The target is a DUF3219 family protein from Bacillus.

Target sequence: MELLELNGVRLKMYDCKESAGKNGRVISFILKVTSETYHDIAVLLYEKTFEIKVPKRGLDFRGKITNYYTSVTNLYNKDETGDFFVEMTEI

Starting antibody Fv, numbered sequentially along each chain: VH: QVQLVQSGAEVKKPGSSVKVSCKASGGSFNLYVISWVRQAPGQGLEWMGGIDLLIDKTNYAQKFQGRVTITADESTSTAYMELSSLRSEDTAVYYCARNFFLFPWFDFWGQGTLVTVSS VL: DIQMTQSPSSLSASVGDRVTITCRASQSIGSYLNWYQQKPGKAPKLLIYAASSLQSGVPSRFSGSGSGTDFTLTISSLQPEDFATYYCQQLIGNLSTFGQGTKVEIK

Structure prediction before any mutation:
Amino acid sequence: MELLELNGVRLKMYDCKESAGKNGRVISFILKVTSETYHDIAVLLYEKTFEIKVPKRGLDFRGKITNYYTSVTNLYNKDETGDFFVEMTEI
Amino acid sequence: QVQLVQSGAEVKKPGSSVKVSCKASGGSFNLYVISWVRQAPGQGLEWMGGIDLLIDKTNYAQKFQGRVTITADESTSTAYMELSSLRSEDTAVYYCARNFFLFPWFDFWGQGTLVTVSS
Amino acid sequence: DIQMTQSPSSLSASVGDRVTITCRASQSIGSYLNWYQQKPGKAPKLLIYAASSLQSGVPSRFSGSGSGTDFTLTISSLQPEDFATYYCQQLIGNLSTFGQGTKVEIK
């Protein structure tokens, strides 16, 4: 579990992996999504482009989401948790 | 109030193209995948493809690859499906449907657009 | 493309009967399986998502079960308003296929 900042919003991320893409850095990670948090995560992602900071790794770049997937879960039920895999690529 | 409102019925000749629109209301357009599903008279539902507005990526069913183009205009919250080289077997009702990026199921459907292909 | 095969293609039943419709995927799809109801002249309506979760506003007589490749939609006590065609759907990674449908008619 590591700190991620997207447009100044602090999030906990899991399984962070870095790689190089055609146009720069690629980062992938998992966010844990619950009935209580998914709406706030969705509001943030509506912006489509992000100032991405990972302090532990010294990352500070601008990027966009290039891939994602989610576990199948009923996030309308309290206490349900889903995994949201996200890939972001430098722009 | 969520609505998906599609453009009106069309009559087309074989070999031509049709472009159907699907206007979304209710906000958050960029957080959805908009899919197109057709249904020929008396037949079942057939997924054609969709556009993921979160990552600006399209996917197409193998059967329609090369003939269908799905696009969107975020400023008007409208998705489009264009089907080219029309044949009589393309006569169908064309639906748009959406899923929230976290929820892989279609929660809302448009009213459908009848496209008739005849000579 | 993942193929979805429904059974039966049609059935006739009486009000009050227990109705079972099956759906088989050509490869494992986990629980990425949805069920829709469609009445003539109308767009489909979501009934069951994630194999077994009941959509809000759908009567409790509808239920879904299964995972992997074999799935079942059950109507525990058929009502007059349940005359419709039912479709299963897989939706994984923004790719989807529907079963061919099951038409439910009352005797």

All structures and binding changes here are computational predictions, not experimental observations.

## Variant 1

What happens with heavy-chain Leu31Tyr in CDR-H1 and Leu102Ile in CDR-H3?

Prediction: The variant binds much more weakly than the starting design, which remains the working design. Originally, Leu31 rests against target Ala42 and Tyr46, and Leu102 against target Tyr38 and Phe84. The variant cannot be placed reliably, so either the added bulk or the altered branching could be responsible.

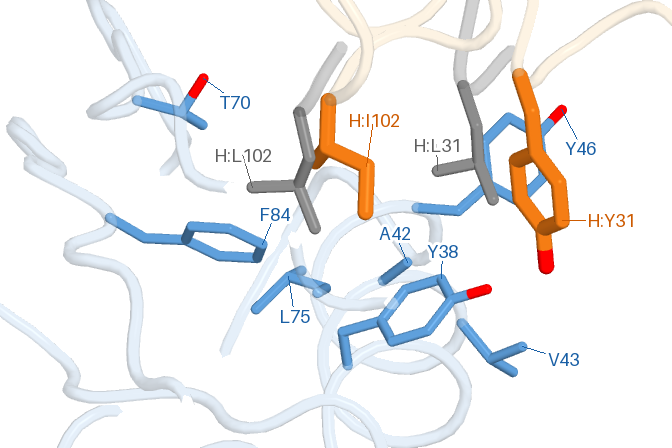
Heavy-chain Leu31Tyr and Leu102Ile, with old side chains gray, new ones orange and target residues, including Tyr38, Ala42, Tyr46 and Phe84, blue. Dashes in these pictures mark polar contacts in a single prediction; the description keeps to bonds found in a majority of the models.

## Variant 2

Does heavy-chain Asp52Asn, in CDR-H2, make a difference?

Prediction: Binding is about the same, and Asp52 stays. Both side chains touch and hydrogen-bond to target Tyr68, suggesting that this contact needs no charge. Heavy-chain Ile55 also gains contact with target Asn67.

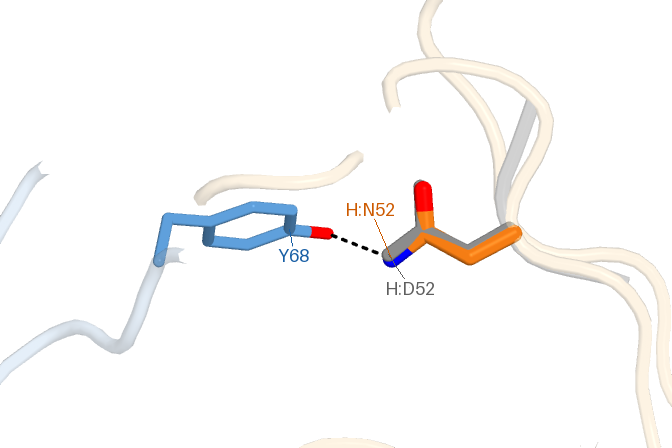
Heavy-chain Asp52Asn with target Tyr68.

## Variant 3

What does heavy-chain Phe100Tyr do in CDR-H3?

Prediction: Binding hardly changes, so Phe100 remains. Phenylalanine lies against target Tyr38 and Ala42, whereas tyrosine only grazes Ala42. A new contact between heavy-chain Ser28 and target Tyr46 may offset the loss.

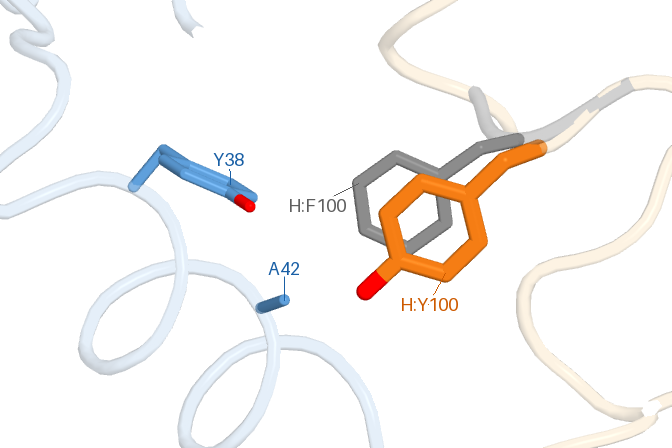
Heavy-chain Phe100Tyr with target Tyr38 and Ala42.

## Variant 4

How do heavy-chain Trp105Tyr in CDR-H3 and light-chain Gln55His in CDR-L2 fare together?

Prediction: Binding is similar, and neither change is kept. Trp105 brushes target Thr73, and its replacement brushes target Tyr76. Light-chain position 55 makes no lasting contact either way. Both seem peripheral in this pose, though heavy-chain Ser28 again reaches target Tyr46.

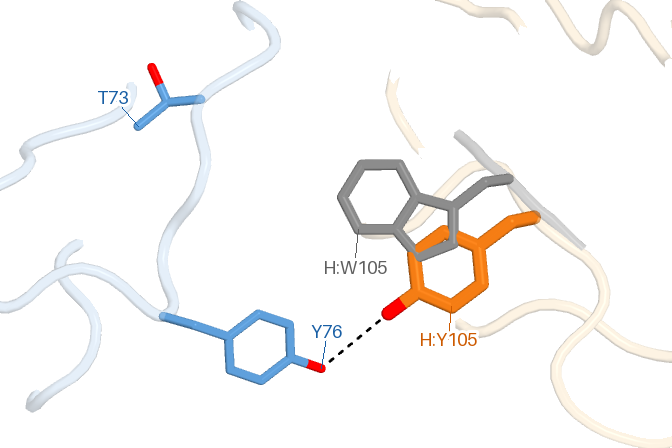
Heavy-chain Trp105Tyr with target Thr73 and Tyr76.

## Variant 5

What follows from heavy-chain Ile55Arg in CDR-H2?

Prediction: This variant binds far more weakly and is dropped. Ile55 sits against Ile65, Thr66 and Tyr68 on a target strand, while arginine yields no trustworthy pose. A long, charged side chain probably suits this largely nonpolar patch poorly.

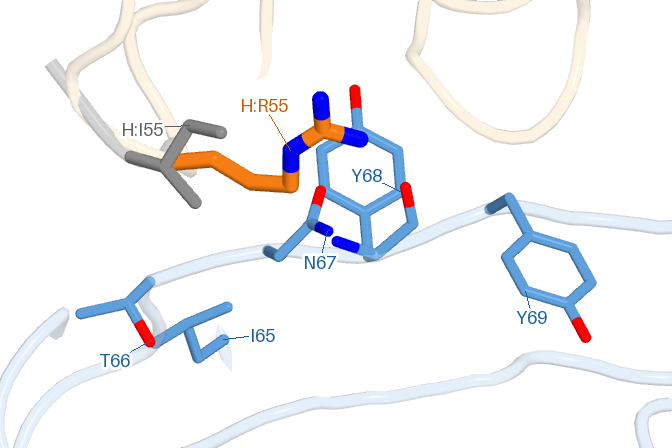
Heavy-chain Ile55Arg laid onto the earlier design's pose, with target Ile65 through Tyr69.

## Variant 6

What about heavy-chain Phe100Asn in CDR-H3?

Prediction: Binding is much weaker, so Phe100 stays. Its ring meets target Tyr38 and Ala42; with asparagine, the binding geometry is uncertain. Since tyrosine is tolerated with little target contact, an aromatic ring here may matter partly for supporting the loop.

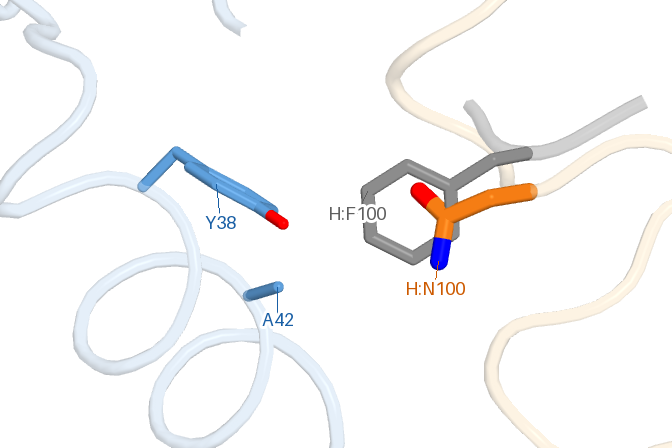
Heavy-chain Phe100Asn with target Tyr38 and Ala42.

## Variant 7

How does light-chain Gly93Asn, in CDR-L3, affect binding?

Prediction: Binding is essentially unchanged, and the change is not adopted. Glycine has no steady contact, and asparagine only skims target Tyr69. There appears to be room for a side chain, but this one contributes little.

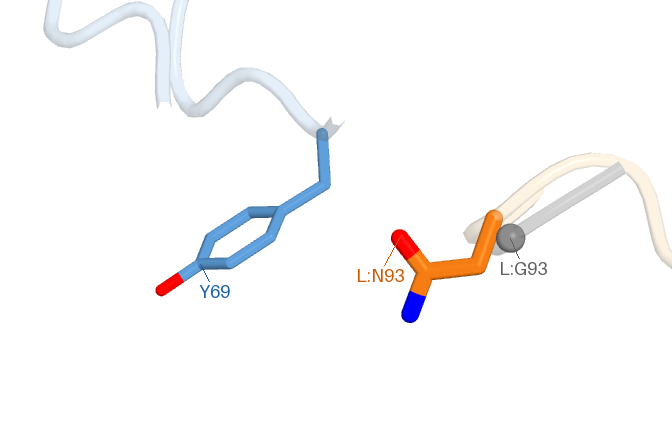
Light-chain Gly93Asn with target Tyr69.

## Variant 8

What is the effect of heavy-chain Asn30Glu in CDR-H1?

Prediction: The variant binds more weakly, and Asn30 is retained. Both residues lie against target Tyr46 and Lys48. Glutamate might seem a natural partner for that lysine, but it forms no salt bridge, and the existing one from heavy-chain Asp56 disappears. The extra charge may disturb an established pairing.

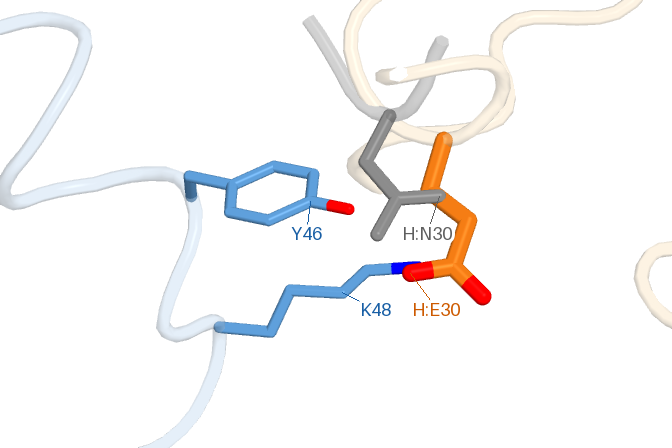
Heavy-chain Asn30Glu with target Tyr46 and Lys48.

## Variant 9

What happens when heavy-chain Asn30Trp in CDR-H1 joins Leu54Val in CDR-H2?

Prediction: The pair binds much more weakly and is set aside. Asn30 normally meets target Tyr46 and Lys48, and Leu54 meets target Leu45, Ile65 and Tyr68. No dependable pose emerges. Tryptophan may crowd its site or valine may fall short, but their effects cannot be separated.

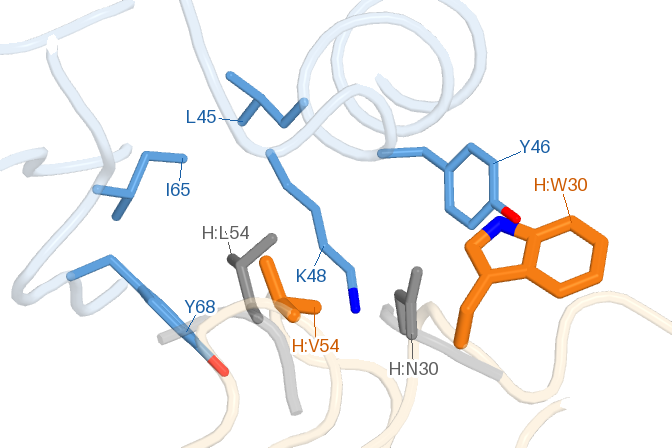
Heavy-chain Asn30Trp and Leu54Val with target Leu45, Tyr46, Lys48, Ile65 and Tyr68.

## Variant 10

How do the neighboring heavy-chain changes Phe101Pro and Leu102Phe play out in CDR-H3?

Prediction: The variant binds more tightly and becomes the working design. Previously, Phe101 contacts target Ala42, Leu45, Tyr68 and Phe84, and Leu102 contacts target Tyr38 and Phe84. Now the pose shifts, and Phe102 takes over much of the old ring's site, against target Leu45, Tyr68, Thr70 and Phe84. Pro101 touches target Tyr46 and Tyr68 and makes a backbone hydrogen bond to Tyr46.

Elsewhere, heavy-chain Asn30 loses its packing and Leu31 leaves target Ala42, which heavy-chain Phe103 now reaches. Heavy-chain Leu54 meets target Lys48, and light-chain Ser52 hydrogen-bonds to target Asn74. Proline may shape the loop to present the neighboring ring, but the gain belongs to the pair.

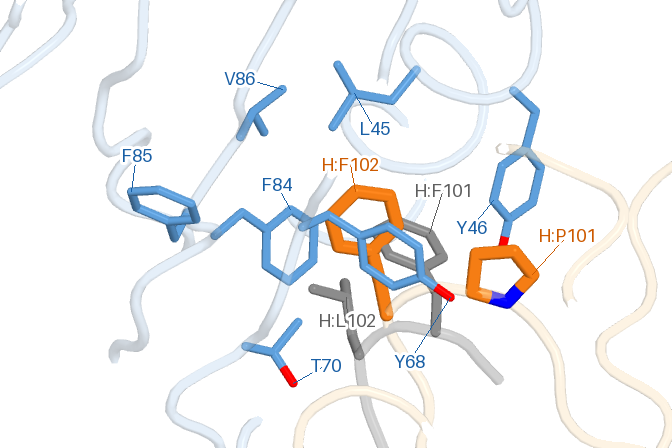
Heavy-chain Phe101Pro and Leu102Phe with target residues including Leu45, Tyr46, Tyr68, Thr70 and Phe84.

## Variant 11

What comes of heavy-chain Leu54Asn and Ile55Ala in CDR-H2?

Prediction: Binding is far weaker, and both changes are discarded. In the working design, Leu54 contacts target Lys48 and Tyr68, and Ile55 covers target Ile65, Thr66 and Tyr68. The variant adopts a different pose, with Asn54 grazing target Tyr69 and Ala55 making no steady contact. Together, the changes probably remove a hydrophobic anchor.

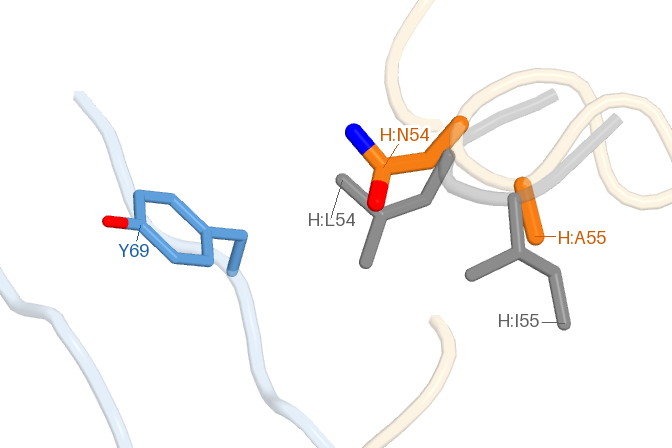
Heavy-chain Leu54Asn and Ile55Ala with target Tyr69, the old binder laid onto the new pose.

## Variant 12

How does heavy-chain Leu54Trp fare in the same loop?

Prediction: It binds more weakly, so Leu54 stays. Tryptophan keeps leucine's contacts with target Lys48 and Tyr68, adds Leu45, Tyr46 and Ile65, and makes a backbone hydrogen bond to Lys48. However, heavy-chain Leu53 loses its own backbone bond to that lysine, while heavy-chain Phe102 and Phe103 lose target Thr70 and Tyr76, respectively. The large ring seems to gain contacts at its neighbors' expense.

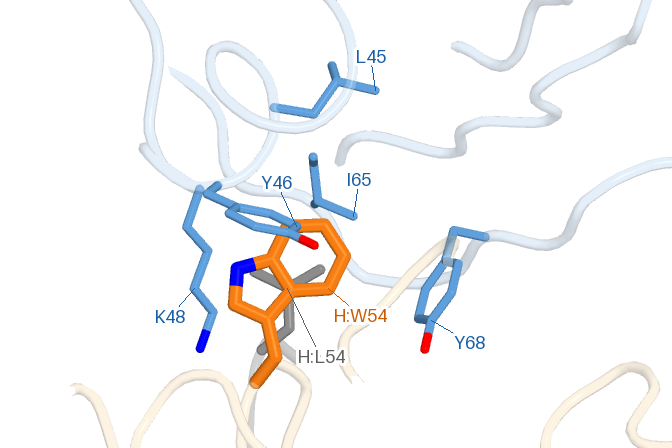
Heavy-chain Leu54Trp with target Leu45, Tyr46, Lys48, Ile65 and Tyr68.

## Variant 13

What does light-chain Gly93Arg do in CDR-L3?

Prediction: Binding is tighter, and Arg93 joins the working design. Where glycine has no lasting contact, arginine lies against target Tyr69. Its length and flat, charged tip may suit an aromatic ring better than the shorter asparagine, although that was tried before the pose shifted. Heavy-chain Leu54 also regains target Ile65, while light-chain Ser53 loses a hydrogen bond to target Asn74.

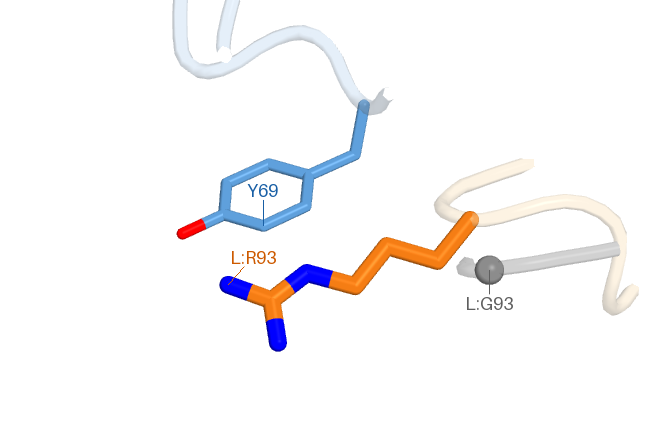
Light-chain Gly93Arg with target Tyr69.

## Variant 14

What if heavy-chain Phe102Leu restores the original residue at this CDR-H3 position?

Prediction: The variant binds much more weakly, so Phe102 is kept. Both residues touch target Ala42, Tyr68 and Phe84. Leucine picks up target Thr70 but loses Leu45 and a backbone hydrogen bond to Tyr76. Heavy-chain Leu54 and Ile55 also lose target Ile65 and Asn67, respectively. With proline at heavy-chain 101, position 102 apparently needs the ring to fill this hydrophobic site.

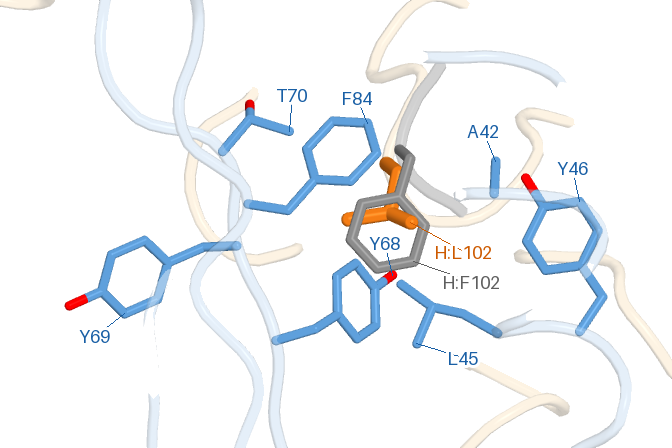
Heavy-chain Phe102Leu with target residues including Ala42, Leu45, Tyr68, Thr70 and Phe84.

## Variant 15

Does light-chain Ser52Asp, in CDR-L2, alter binding?

Prediction: Binding stays about level, and Ser52 remains. Serine hydrogen-bonds to target Asn74, and aspartate bonds to both Asn74 and Asn77. The added bond may only repay the cost of drawing a charged group away from water.

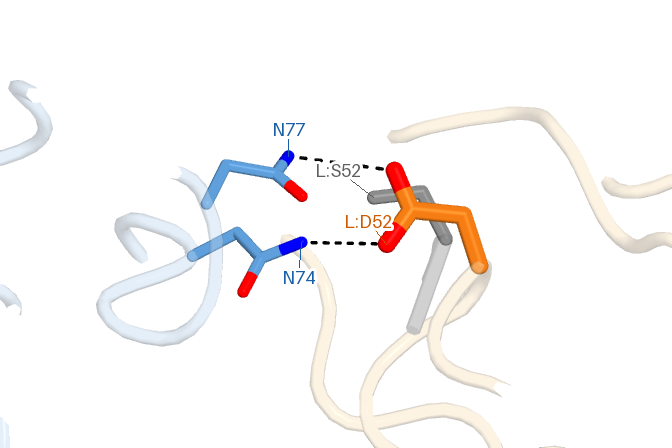
Light-chain Ser52Asp with target Asn74 and Asn77.

## Variant 16

What is the result of light-chain Asn94His in CDR-L3?

Prediction: The variant binds more tightly, and His94 is carried forward. Asparagine only brushes target Tyr68. Histidine rests against it and hydrogen-bonds to both its backbone and target Asn67. A ring that can donate and accept hydrogen bonds seems well matched to this partly aromatic, partly polar strand.

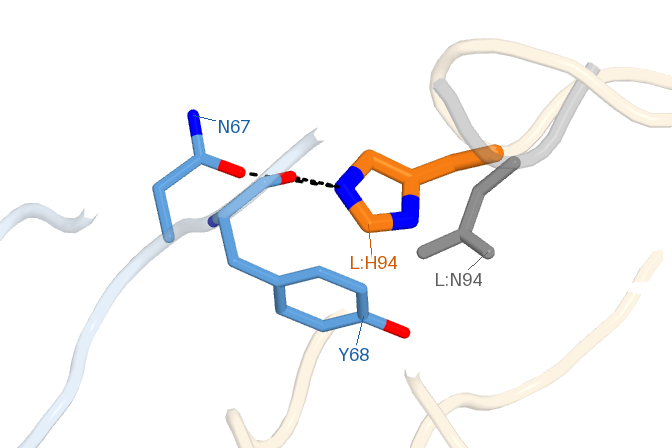
Light-chain Asn94His with target Asn67 and Tyr68.

## Variant 17

Does heavy-chain Thr58Ala, in CDR-H2, matter?

Prediction: Binding is much the same, and Thr58 stays. Neither residue makes steady contact with the target, which probably explains the indifference.

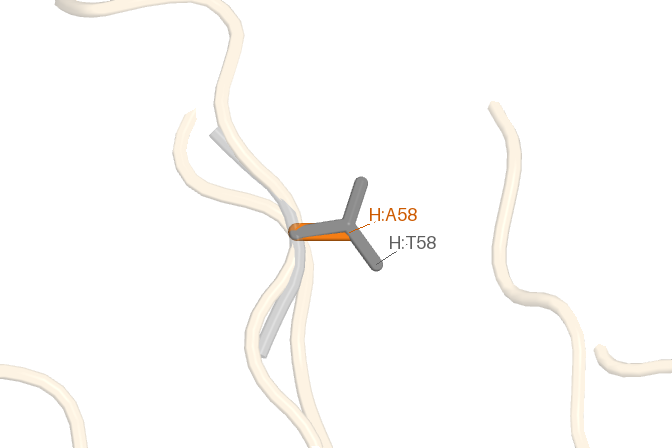
Heavy-chain Thr58Ala, with no target residue close enough to be drawn.

## What this target wants

The best design is variant 16, carrying heavy-chain Phe101Pro and Leu102Phe with light-chain Gly93Arg and Asn94His. It is predicted to bind much more tightly than the starting design, and its interface is modelled with confidence.

Final sequence: VH: QVQLVQSGAEVKKPGSSVKVSCKASGGSFNLYVISWVRQAPGQGLEWMGGIDLLIDKTNYAQKFQGRVTITADESTSTAYMELSSLRSEDTAVYYCARNFPFFPWFDFWGQGTLVTVSS VL: DIQMTQSPSSLSASVGDRVTITCRASQSIGSYLNWYQQKPGKAPKLLIYAASSLQSGVPSRFSGSGSGTDFTLTISSLQPEDFATYYCQQLIRHLSTFGQGTKVEIK

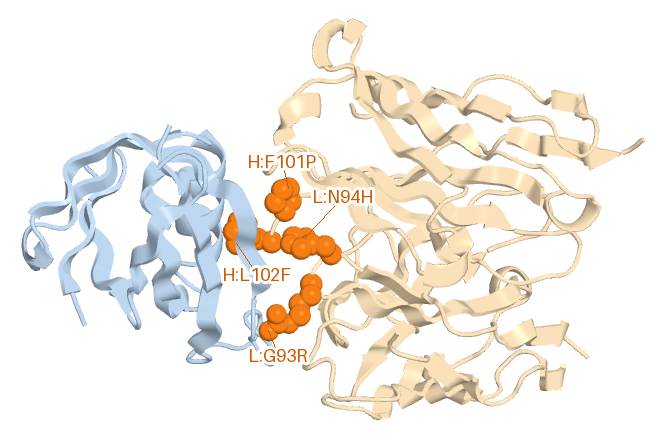
The final complex, with the target pale blue, the binder pale orange and side chains that differ from the start as orange spheres.

The predictions favor a hydrophobic center spanning the target's helix and strands. Heavy-chain Phe102, paired with Pro101, sets an aromatic ring among target Ala42, Leu45, Tyr68, Thr70 and Phe84, while heavy-chain Phe103 covers target Tyr38, His39, Ala42 and Tyr46. Medium-sized aliphatic residues suit heavy-chain 54 and 55, against target Ile65 and Tyr68. Nearby, heavy-chain 52 can bond to target Tyr68 as either aspartate or asparagine.

On the light chain, the predictions favor side chains that engage the target strand: a long arginine at 93 against target Tyr69, and a hydrogen-bonding histidine at 94 against target Asn67 and Tyr68.

They disfavor heavy-chain changes that put arginine at 55, tryptophan at 54, glutamate at 30, asparagine in place of the ring at 100, or leucine at 102 beside Pro101, as well as shrinking the hydrophobic surface of 54 and 55 together. Extra contacts are no guarantee of tighter predicted binding, especially when they displace those already holding the interface.